# Designing an antibody Fv against a P-II family nitrogen regulator

The target, a P-II family nitrogen regulator from a Gammaproteobacteria bacterium: MADKENIMVFCKITAIIRPEKLEAVEDVLKQKKVRGMTVSKVKGFGEYANFYTSDWLCTHVRVEVFAEAERGEEYAAAIMQAAYTGVEGDGIVAVSPVQSVYHVRLQKKCDRQPC

The starting Fv, with heavy (HC) and light (LC) chains each numbered sequentially: VH: QVQLQESGPGLVKPSETLSLTCTVSGGSISSGLYLWGWIRQPPGKGLEWIGSILLEIMTYYNPSLKSRVTISVDTSKNQFSLKMNSMTAADTAVYYCARDGDEDSEEIHLWESHPFGYWGQGTLVTVSS VL: QSALTQPPSVSGAPGQRVAISCTGSSAFTDTDFSVHWYQQLPRTAPKLLIYGNSNRASGVPDRFSGSQSGTSASLVITGLQPEDEADYFCQSIDNSEKKEVFGTGTKVTVL

Computed backbone of the complex, before any changes:
């Protein structure tokens, strides 16, 4: 109990993926009972896009999911598999530790699962 | 202000396909991350969600209608459309197009209910032989 | 089948308070139950009144308010006015099917 603050109970999974792969990612995360996900449009360059032309900006989507820390690698692997094409520009998935999650509407700190 | 207007035939024969178009004005359909939806209301009855499109990303359909409905977008005309196959008398209704009410165009929270803040005036579609 | 149940009608005199319930089956209430409310005047499109249980849409008078508890949400109209006579619908999502659902509707009559 006293060391609970030093153990990351939650994580955030951030994925930058092709828009046409969002449905596959949504389906796999829904099957795994993830409670929700946030999507935004992003523009990428570098190894994900053709940086050296005037058309080097491409549209990807960013997916963000909060989850239990012990499930983070499982969710990241599922997203990676669902978003795969094998072609340059598939994107990345990152798992970040999250110290605390709060539910705004319920006005409470989440204790075991992102609420 | 974003404004929506339905257009299409008011009369469809049984078994034929309904095609409706929603023309968006006062804003670009492609400028943000919005859900664009179709909702219908049989005369004297309640509202039924048909489906919504998240532009260039995903389309969500009412499972009871999914097998015969297609929603699409033409960004060059600032329009989105409904196609519904195999119409029957039970499909007689006022059809509305709508956009979600979220003014934040940068992100969307999936799997939450999205309120429809902007509606077209509606168009009556009658299915009769 | 998922359903949002509302009373078919409620009535009140001008100046009175009326409340409209919206009760969700388990398809809606096993997760965060979030409800939106619409007013539909005769032969017009629905108009968003309340979103996310309790937030008033722009331009909606403060005599309209919403709340949610347990398996039910409520729309309250205080200071009832003749122009409030309309049909009112709630909305929520059956998240397992990704299906937006509207309530059965309530006719408000001003006496």
């Amino acid at each position: 109990m006293a060391d609970k603050e030093n153990i990351m109970v939650f994580c955030k999974i951030t994925a930058i993926i092709r828009p046409e792969k969002l449905e596959a990612v949504e389906d796999v995360l829904k099957q795994k009972k993830v409670r929700g996900m946030t999507v935004s449009k992003v523009k990428g360059f570098g190894e994900y896009a053709n940086f050296y032309t005037s058309d080097w900006l491409c549209t990807h989507v960013r997916v963000e999911v909060f989850a239990e820390a012990e499930r983070g690698e499982e969710y990241a692997a599922a997203i990676m598999q669902a978003a795969y094409t094998g072609v340059e520009g598939d994107g990345i998935v990152a798992v970040s530790p999250v110290q605390s999650v709060y539910h705004v509407r319920l006005q409470k700190k989440c204790d075991r699962q992102p609420c | 202000q974003v404004q929506l207007q339905e257009s299409g035939p008011g009369l469809v024969k049984p078994s034929e396909t309904l095609s409706l178009t929603c023309t968006v004005s006062g804003g670009s359909i492609s400028s943000g991350l919005y859900l664009w939806g179709w909702i219908r209301q049989p005369p004297g009855k309640g509202l039924e969600w048909i489906g919504s499109i998240l532009l260039e990303i995903m389309t969500y359909y009412n499972p009871s209608l999914k097998s015969r409905v297609t929603i699409s977008v033409d960004t060059s005309k600032n329009q989105f459309s409904l196609k519904m196959n195999s119409m029957t008398a039970a499909d007689t209704a006022v059809y509305y197009c709508a956009r979600d009410g979220d003014e934040d165009s940068e992100e969307i929270h999936l799997w939450e209910s999205h309120p429809f803040g902007y509606w077209g005036q509606g168009t009556l579609v009658t299915v009769s032989s | 089948q998922s359903a949002l149940t509302q009373p078919p009608s409620v009535s009140g005199a001008p100046g009175q308070r009326v409340a409209i319930s919206c009760t969700g089956s388990s398809a809606f209430t096993d997760t965060d139950f979030s409800v939106h409310w619409y007013q539909q005047l005769p032969r017009t499109a629905p108009k968003l009144l309340i979103y996310g249980n309790s937030n008033r849409a722009s331009g909606v008078p403060d005599r309209f308010s919403g709340s949610q508890s347990g398996t039910s949400a409520s729309l309250v109209i205080t200071g009832l006015q003749p122009e409030d006579e309309a049909d009112y619908f709630c909305q929520s999502i059956d998240n397992s099917e990704k299906k937006e659902v509207f309530g059965t509707g309530t006719k408000v009559t001003v006496l």

All structures and binding outcomes described here were computed, and none was measured.

1. With HC M58L + E107T + W111F and LC K98Y, predicted affinity rose, and this variant became the running best. In CDR-H3, HC Phe111 kept most of the tryptophan's packing across target Glu26, Lys30 and Val34 through Met37, giving up the Leu29 contact and the hydrogen bond to Glu26. HC Leu58 lay against target Leu22 and Glu23, as methionine had, while HC Thr107 only grazed the strand where glutamate had packed. LC Tyr98 stayed on target Lys30 but lost lysine's salt bridges to Glu26 and Asp27. Those polar bonds seem dispensable, though no single substitution could be credited.

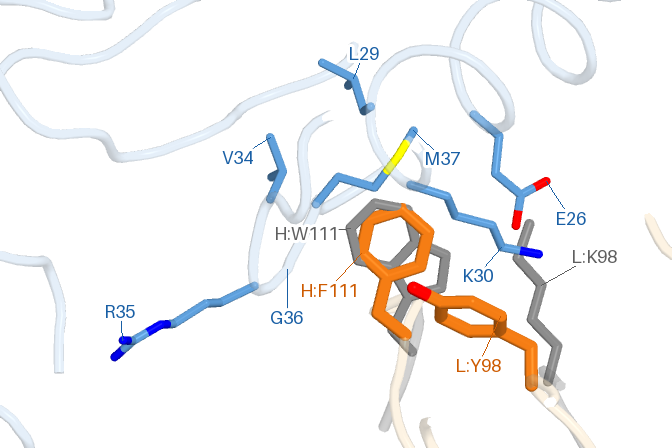
HC W111F and LC K98Y beside target Glu26, Lys30 and Met37, with old side chains gray, new ones orange and target residues blue. Throughout, dashed lines are the polar contacts of just the one model drawn; the text counts only contacts that most of the models share.

2. HC S31K + F111W ranked lower than the running best. Tryptophan recovered its hydrogen bond to target Glu26 and its packing on Leu29, so the contacts did not explain the decline. In CDR-H1, HC Lys31 brushed target Lys41 as serine had, possibly adding charge repulsion.

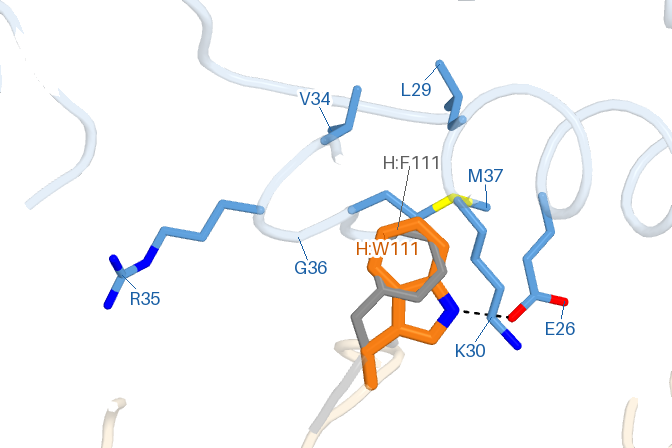
HC F111W among target Glu26, Leu29, Lys30 and Val34 through Met37.

3. Predicted affinity fell sharply with HC L33K + L58H + F111Y and LC Y98F, and no reliable pose emerged. HC Leu33 had packed on target Ser40 and Lys41, where another lysine could be repelled. Histidine at HC 58 and tyrosine at HC 111 also added polarity to packing sites, while LC 98 lost its hydroxyl. Any of these might have contributed.

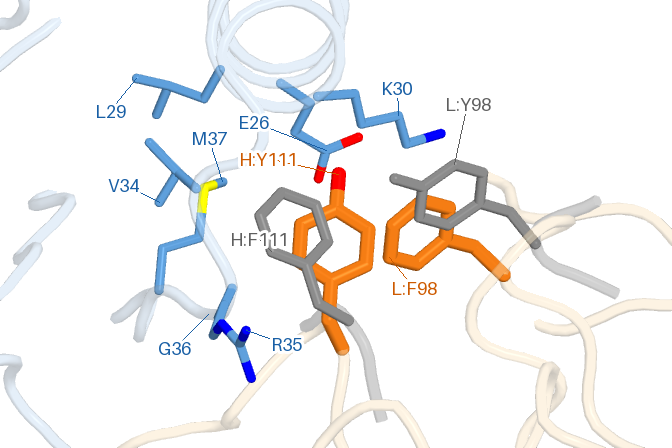
HC F111Y and LC Y98F, with target Glu26, Lys30 and Val34 through Met37.

4. HC L33E + L55E + L110F + F111D was predicted to diminish binding greatly, and the complex could not be modelled with confidence. Acids replaced hydrophobic residues at HC 33, 55 and 111, and a bulkier ring replaced HC Leu110, which had packed on target Met37 and Val39. Aspartate at HC 111 was a likely culprit, removing broad packing and bringing negative charge near target Glu26.

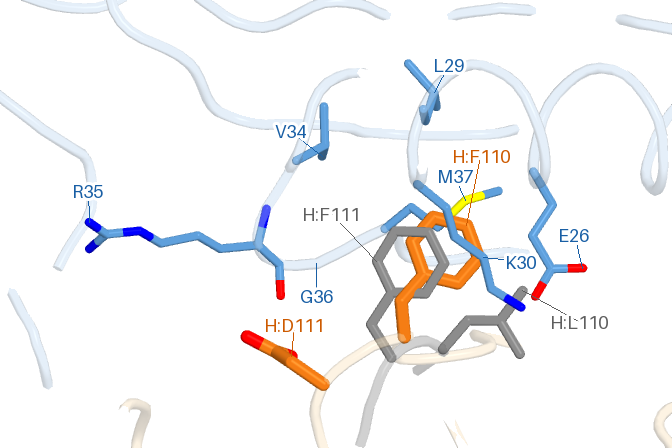
HC L110F + F111D laid onto the earlier design's pose, near target Glu26, Lys30 and Met37.

5. For HC L110E and LC Y98R, the predicted effect was strongly negative, again without a dependable pose. Glutamate would put a charge against target Met37 and Val39, where HC Leu110 had both packed and made a backbone hydrogen bond. LC Arg98 would face target Lys30, although the starting design had accommodated lysine there, making HC 110 the stronger suspect.

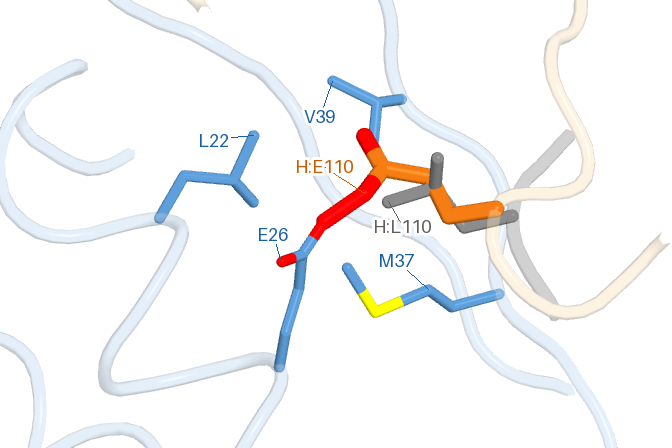
HC L110E beside target Leu22, Glu26, Met37 and Val39.

6. HC S30Y + I57L improved predicted binding and was carried forward. In CDR-H2, HC Ile57 had rested on target Glu20 in the running best; leucine instead packed on Pro19 and Leu22, plausibly better partners for an aliphatic side chain. Neighbouring HC Leu58 also gained contact with target Glu26. HC Tyr30 made only glancing contact with target Lys41, without serine's backbone hydrogen bond, so improved packing along the helix seemed the likelier explanation.

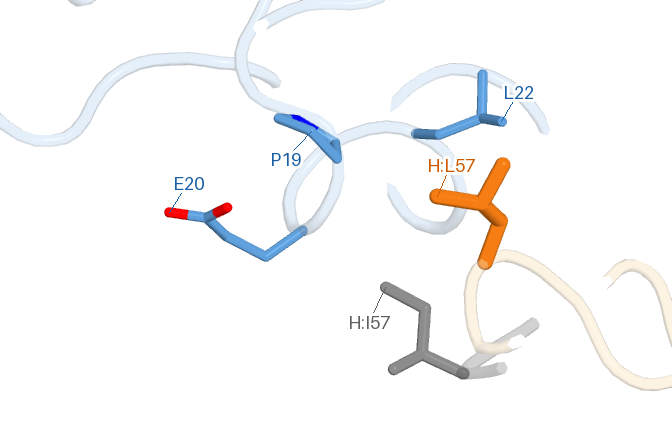
HC I57L with target Pro19, Glu20 and Leu22.

7. The variant HC I108F + H109A ranked lower. HC Phe108 preserved the backbone hydrogen bond with target Val39, but alanine at HC 109 gave up histidine's hydrogen bond and packing on Thr38. That loss may have outweighed new contacts from HC Leu57 to target Val61 and from HC Leu110 to target Glu26.

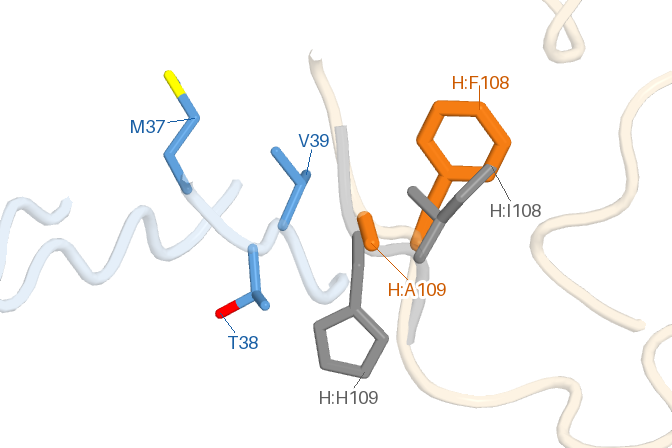
HC I108F + H109A along target Met37, Thr38 and Val39.

8. Predicted binding was reduced by HC T107Y + I108Q. Tyrosine packed on target Ser40, which threonine had only skimmed, and glutamine kept the backbone bond to Val39. HC Leu57 reached target Val61, but LC Asp32 lost a hydrogen bond to target His103. Glutamine may also support strand pairing less well than β-branched isoleucine.

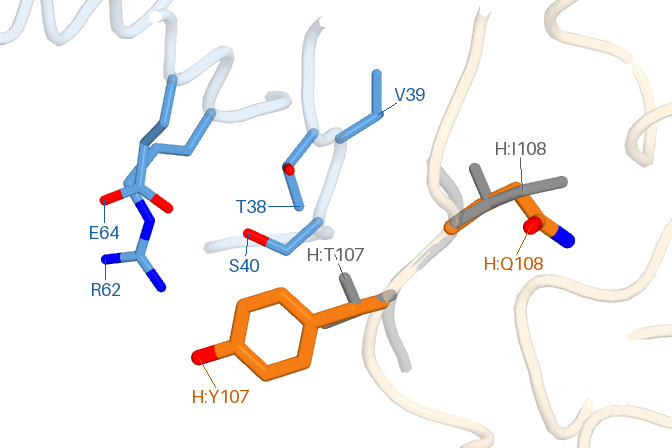
HC T107Y + I108Q near target Thr38, Val39, Ser40, Arg62 and Glu64.

9. With HC S31N + G32L, predicted affinity fell. HC 31 remained marginally in touch with target Lys41, and HC 32 made no consistent target contact before or after. The contacts offered no explanation, though replacing glycine could have strained CDR-H1.

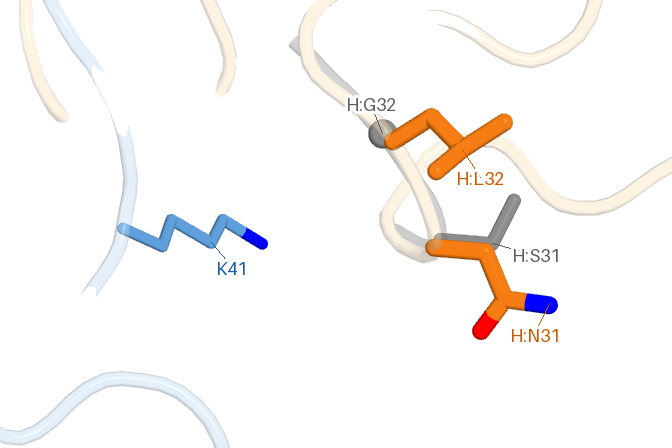
HC S31N + G32L near target Lys41.

10. HC T107R + L110I had a negative predicted effect. Arginine gained packing on target Thr38. Isoleucine retained the backbone bond and packing with target Met37 but exchanged Val39 for Glu26, and HC Phe111 lost the contact with target Leu29 that it had by then regained. Leucine's shape may suit this hydrophobic patch better, though the arginine could also have been responsible.

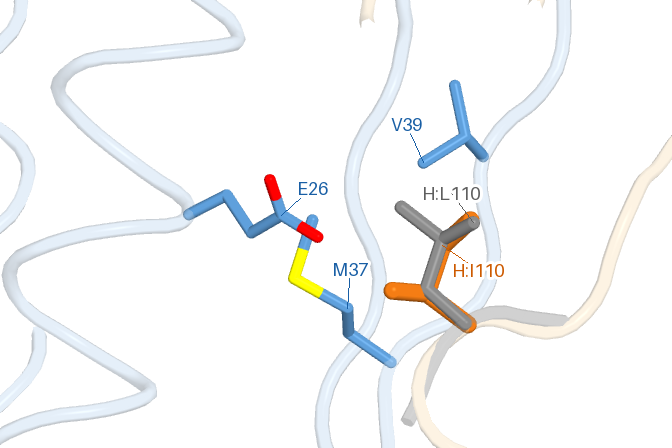
HC L110I among target Glu26, Met37 and Val39.

11. HC L55Q and LC N95L were together predicted to boost binding, giving a new running best. HC Leu55 had lacked a stable target contact, whereas glutamine formed a hydrogen bond to target Lys41, a natural partner for its amide. LC 95 made no persistent contact as either residue. The new bond was the visible gain, although an indirect effect from the light chain remained possible.

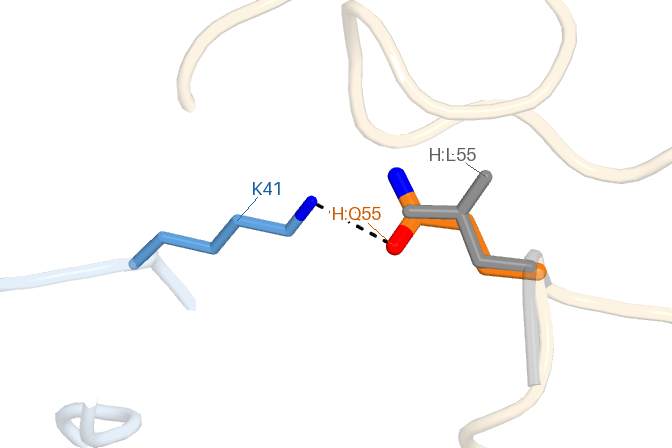
HC L55Q beside target Lys41.

12. HC Y30F + L58A + Y60F + I108D ranked far lower and yielded no trustworthy pose. Alanine would remove most of HC Leu58's packing on target Leu22, Glu23 and Glu26, and phenylalanine could not make HC Tyr60's hydrogen bond to Glu26. HC 30 and 108 had held target Lys41 and Val39 through backbone bonds, which need not depend on the side chain, though aspartate is a poor strand former.

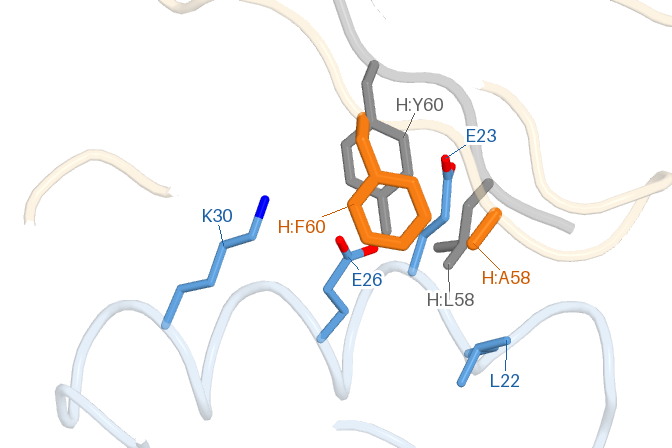
HC L58A + Y60F facing target Leu22, Glu23, Glu26 and Lys30.

13. Predicted binding was essentially unchanged by HC Y34H and LC D30E, so the running best stood. HC 34 stayed without a regular target contact. In CDR-L1, LC Glu30 and Thr31 gained backbone hydrogen bonds to target Arg105, LC Thr31 packed on target Leu106, and LC Asp32 formed a salt bridge with target Arg35. These extra contacts brought no evident net benefit.

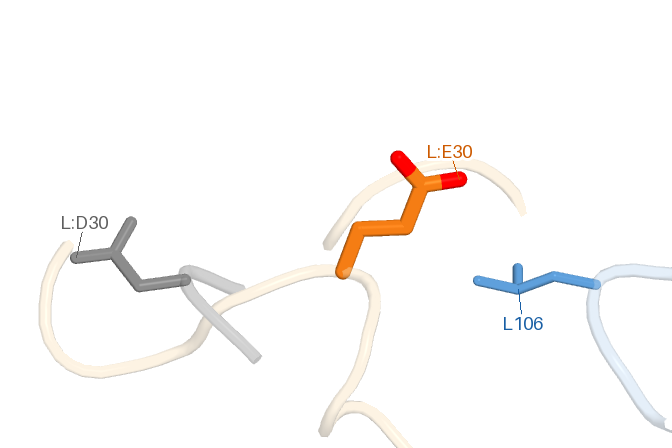
LC D30E near target Leu106, with the old binder laid onto the new pose.

14. HC H109Y + F111W lowered predicted affinity. Tyrosine still packed on target Thr38 but lacked histidine's hydrogen bond, and HC Tyr30 lost the backbone bond to target Lys41 seen in the running best. Tryptophan again bonded to target Glu26 without rescuing the variant. As in variant 7, losing the Thr38 bond was a plausible cost.

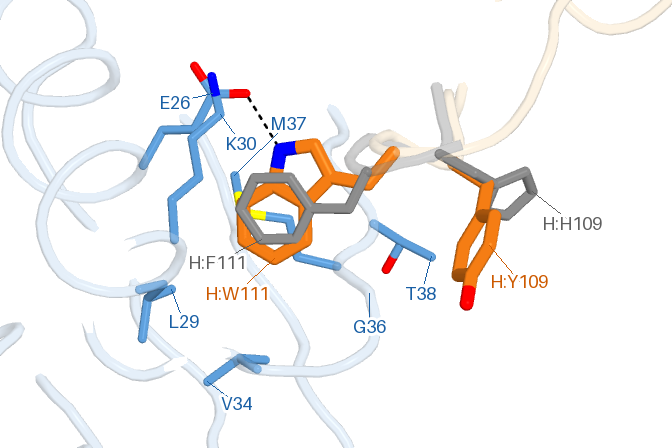
HC H109Y + F111W with target Glu26, Lys30, Met37 and Thr38.

15. Predicted affinity dropped steeply with HC L58F + Y60I + E106D + I108R. HC Ile60 lost tyrosine's hydrogen bond and packing on target Glu26, the clearest local damage. HC Phe58, Asp106 and Arg108 kept their predecessors' contacts. Elsewhere, HC Tyr30 lost its bond to target Lys41 and HC Phe111 its contact with target Leu29, while LC Tyr98 gained a hydrogen bond to the backbone of target Val34.

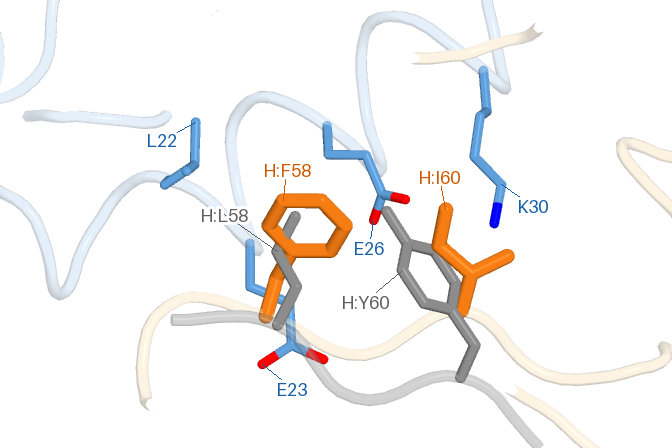
HC L58F + Y60I against target Leu22, Glu23, Glu26 and Lys30.

Variant 11 was the best overall and ranked far higher than the start, with a confidently predicted interface. It carried HC S30Y + L55Q + I57L + M58L + E107T + W111F and LC N95L + K98Y.

Its sequence: VH: QVQLQESGPGLVKPSETLSLTCTVSGGSIYSGLYLWGWIRQPPGKGLEWIGSILQELLTYYNPSLKSRVTISVDTSKNQFSLKMNSMTAADTAVYYCARDGDEDSETIHLFESHPFGYWGQGTLVTVSS VL: QSALTQPPSVSGAPGQRVAISCTGSSAFTDTDFSVHWYQQLPRTAPKLLIYGNSNRASGVPDRFSGSQSGTSASLVITGLQPEDEADYFCQSIDLSEYKEVFGTGTKVTVL

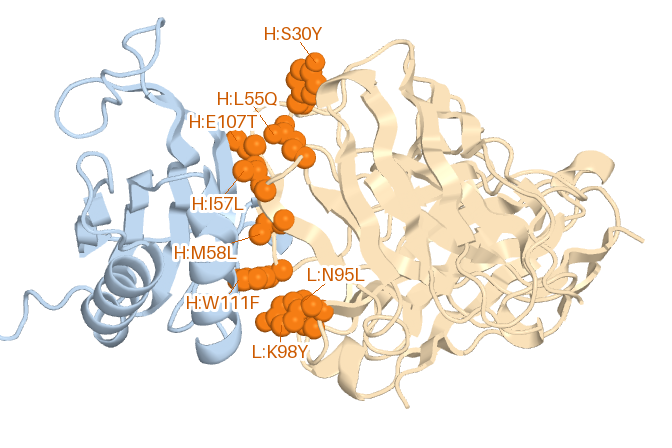
The final complex, with the target pale blue, the binder pale orange and side chains that differ from the start as orange spheres.

The predictions favor a CDR-H3 that pairs with the target strand, with HC Ile108 and Leu110 making backbone bonds to Val39 and Met37. They favor histidine at HC 109 to bond with target Thr38, leucine at HC 110 to cover Met37 and Val39, and phenylalanine at HC 111 to span the helix and adjoining loop. Along the target helix, they favor leucines at HC 57 and 58 around Leu22, HC Tyr60 bonded to Glu26, and LC Tyr98 against Lys30. Target Lys41 appears suited by HC Leu33 packing and a neutral hydrogen-bonding partner, HC Gln55.

Since substitutions were always combined, these preferences remain inferences. The predictions argue against charges at HC 33, 110 and 111, against losing the hydrogen bonds from HC 60 and 109, and against assuming that more contacts make a better design.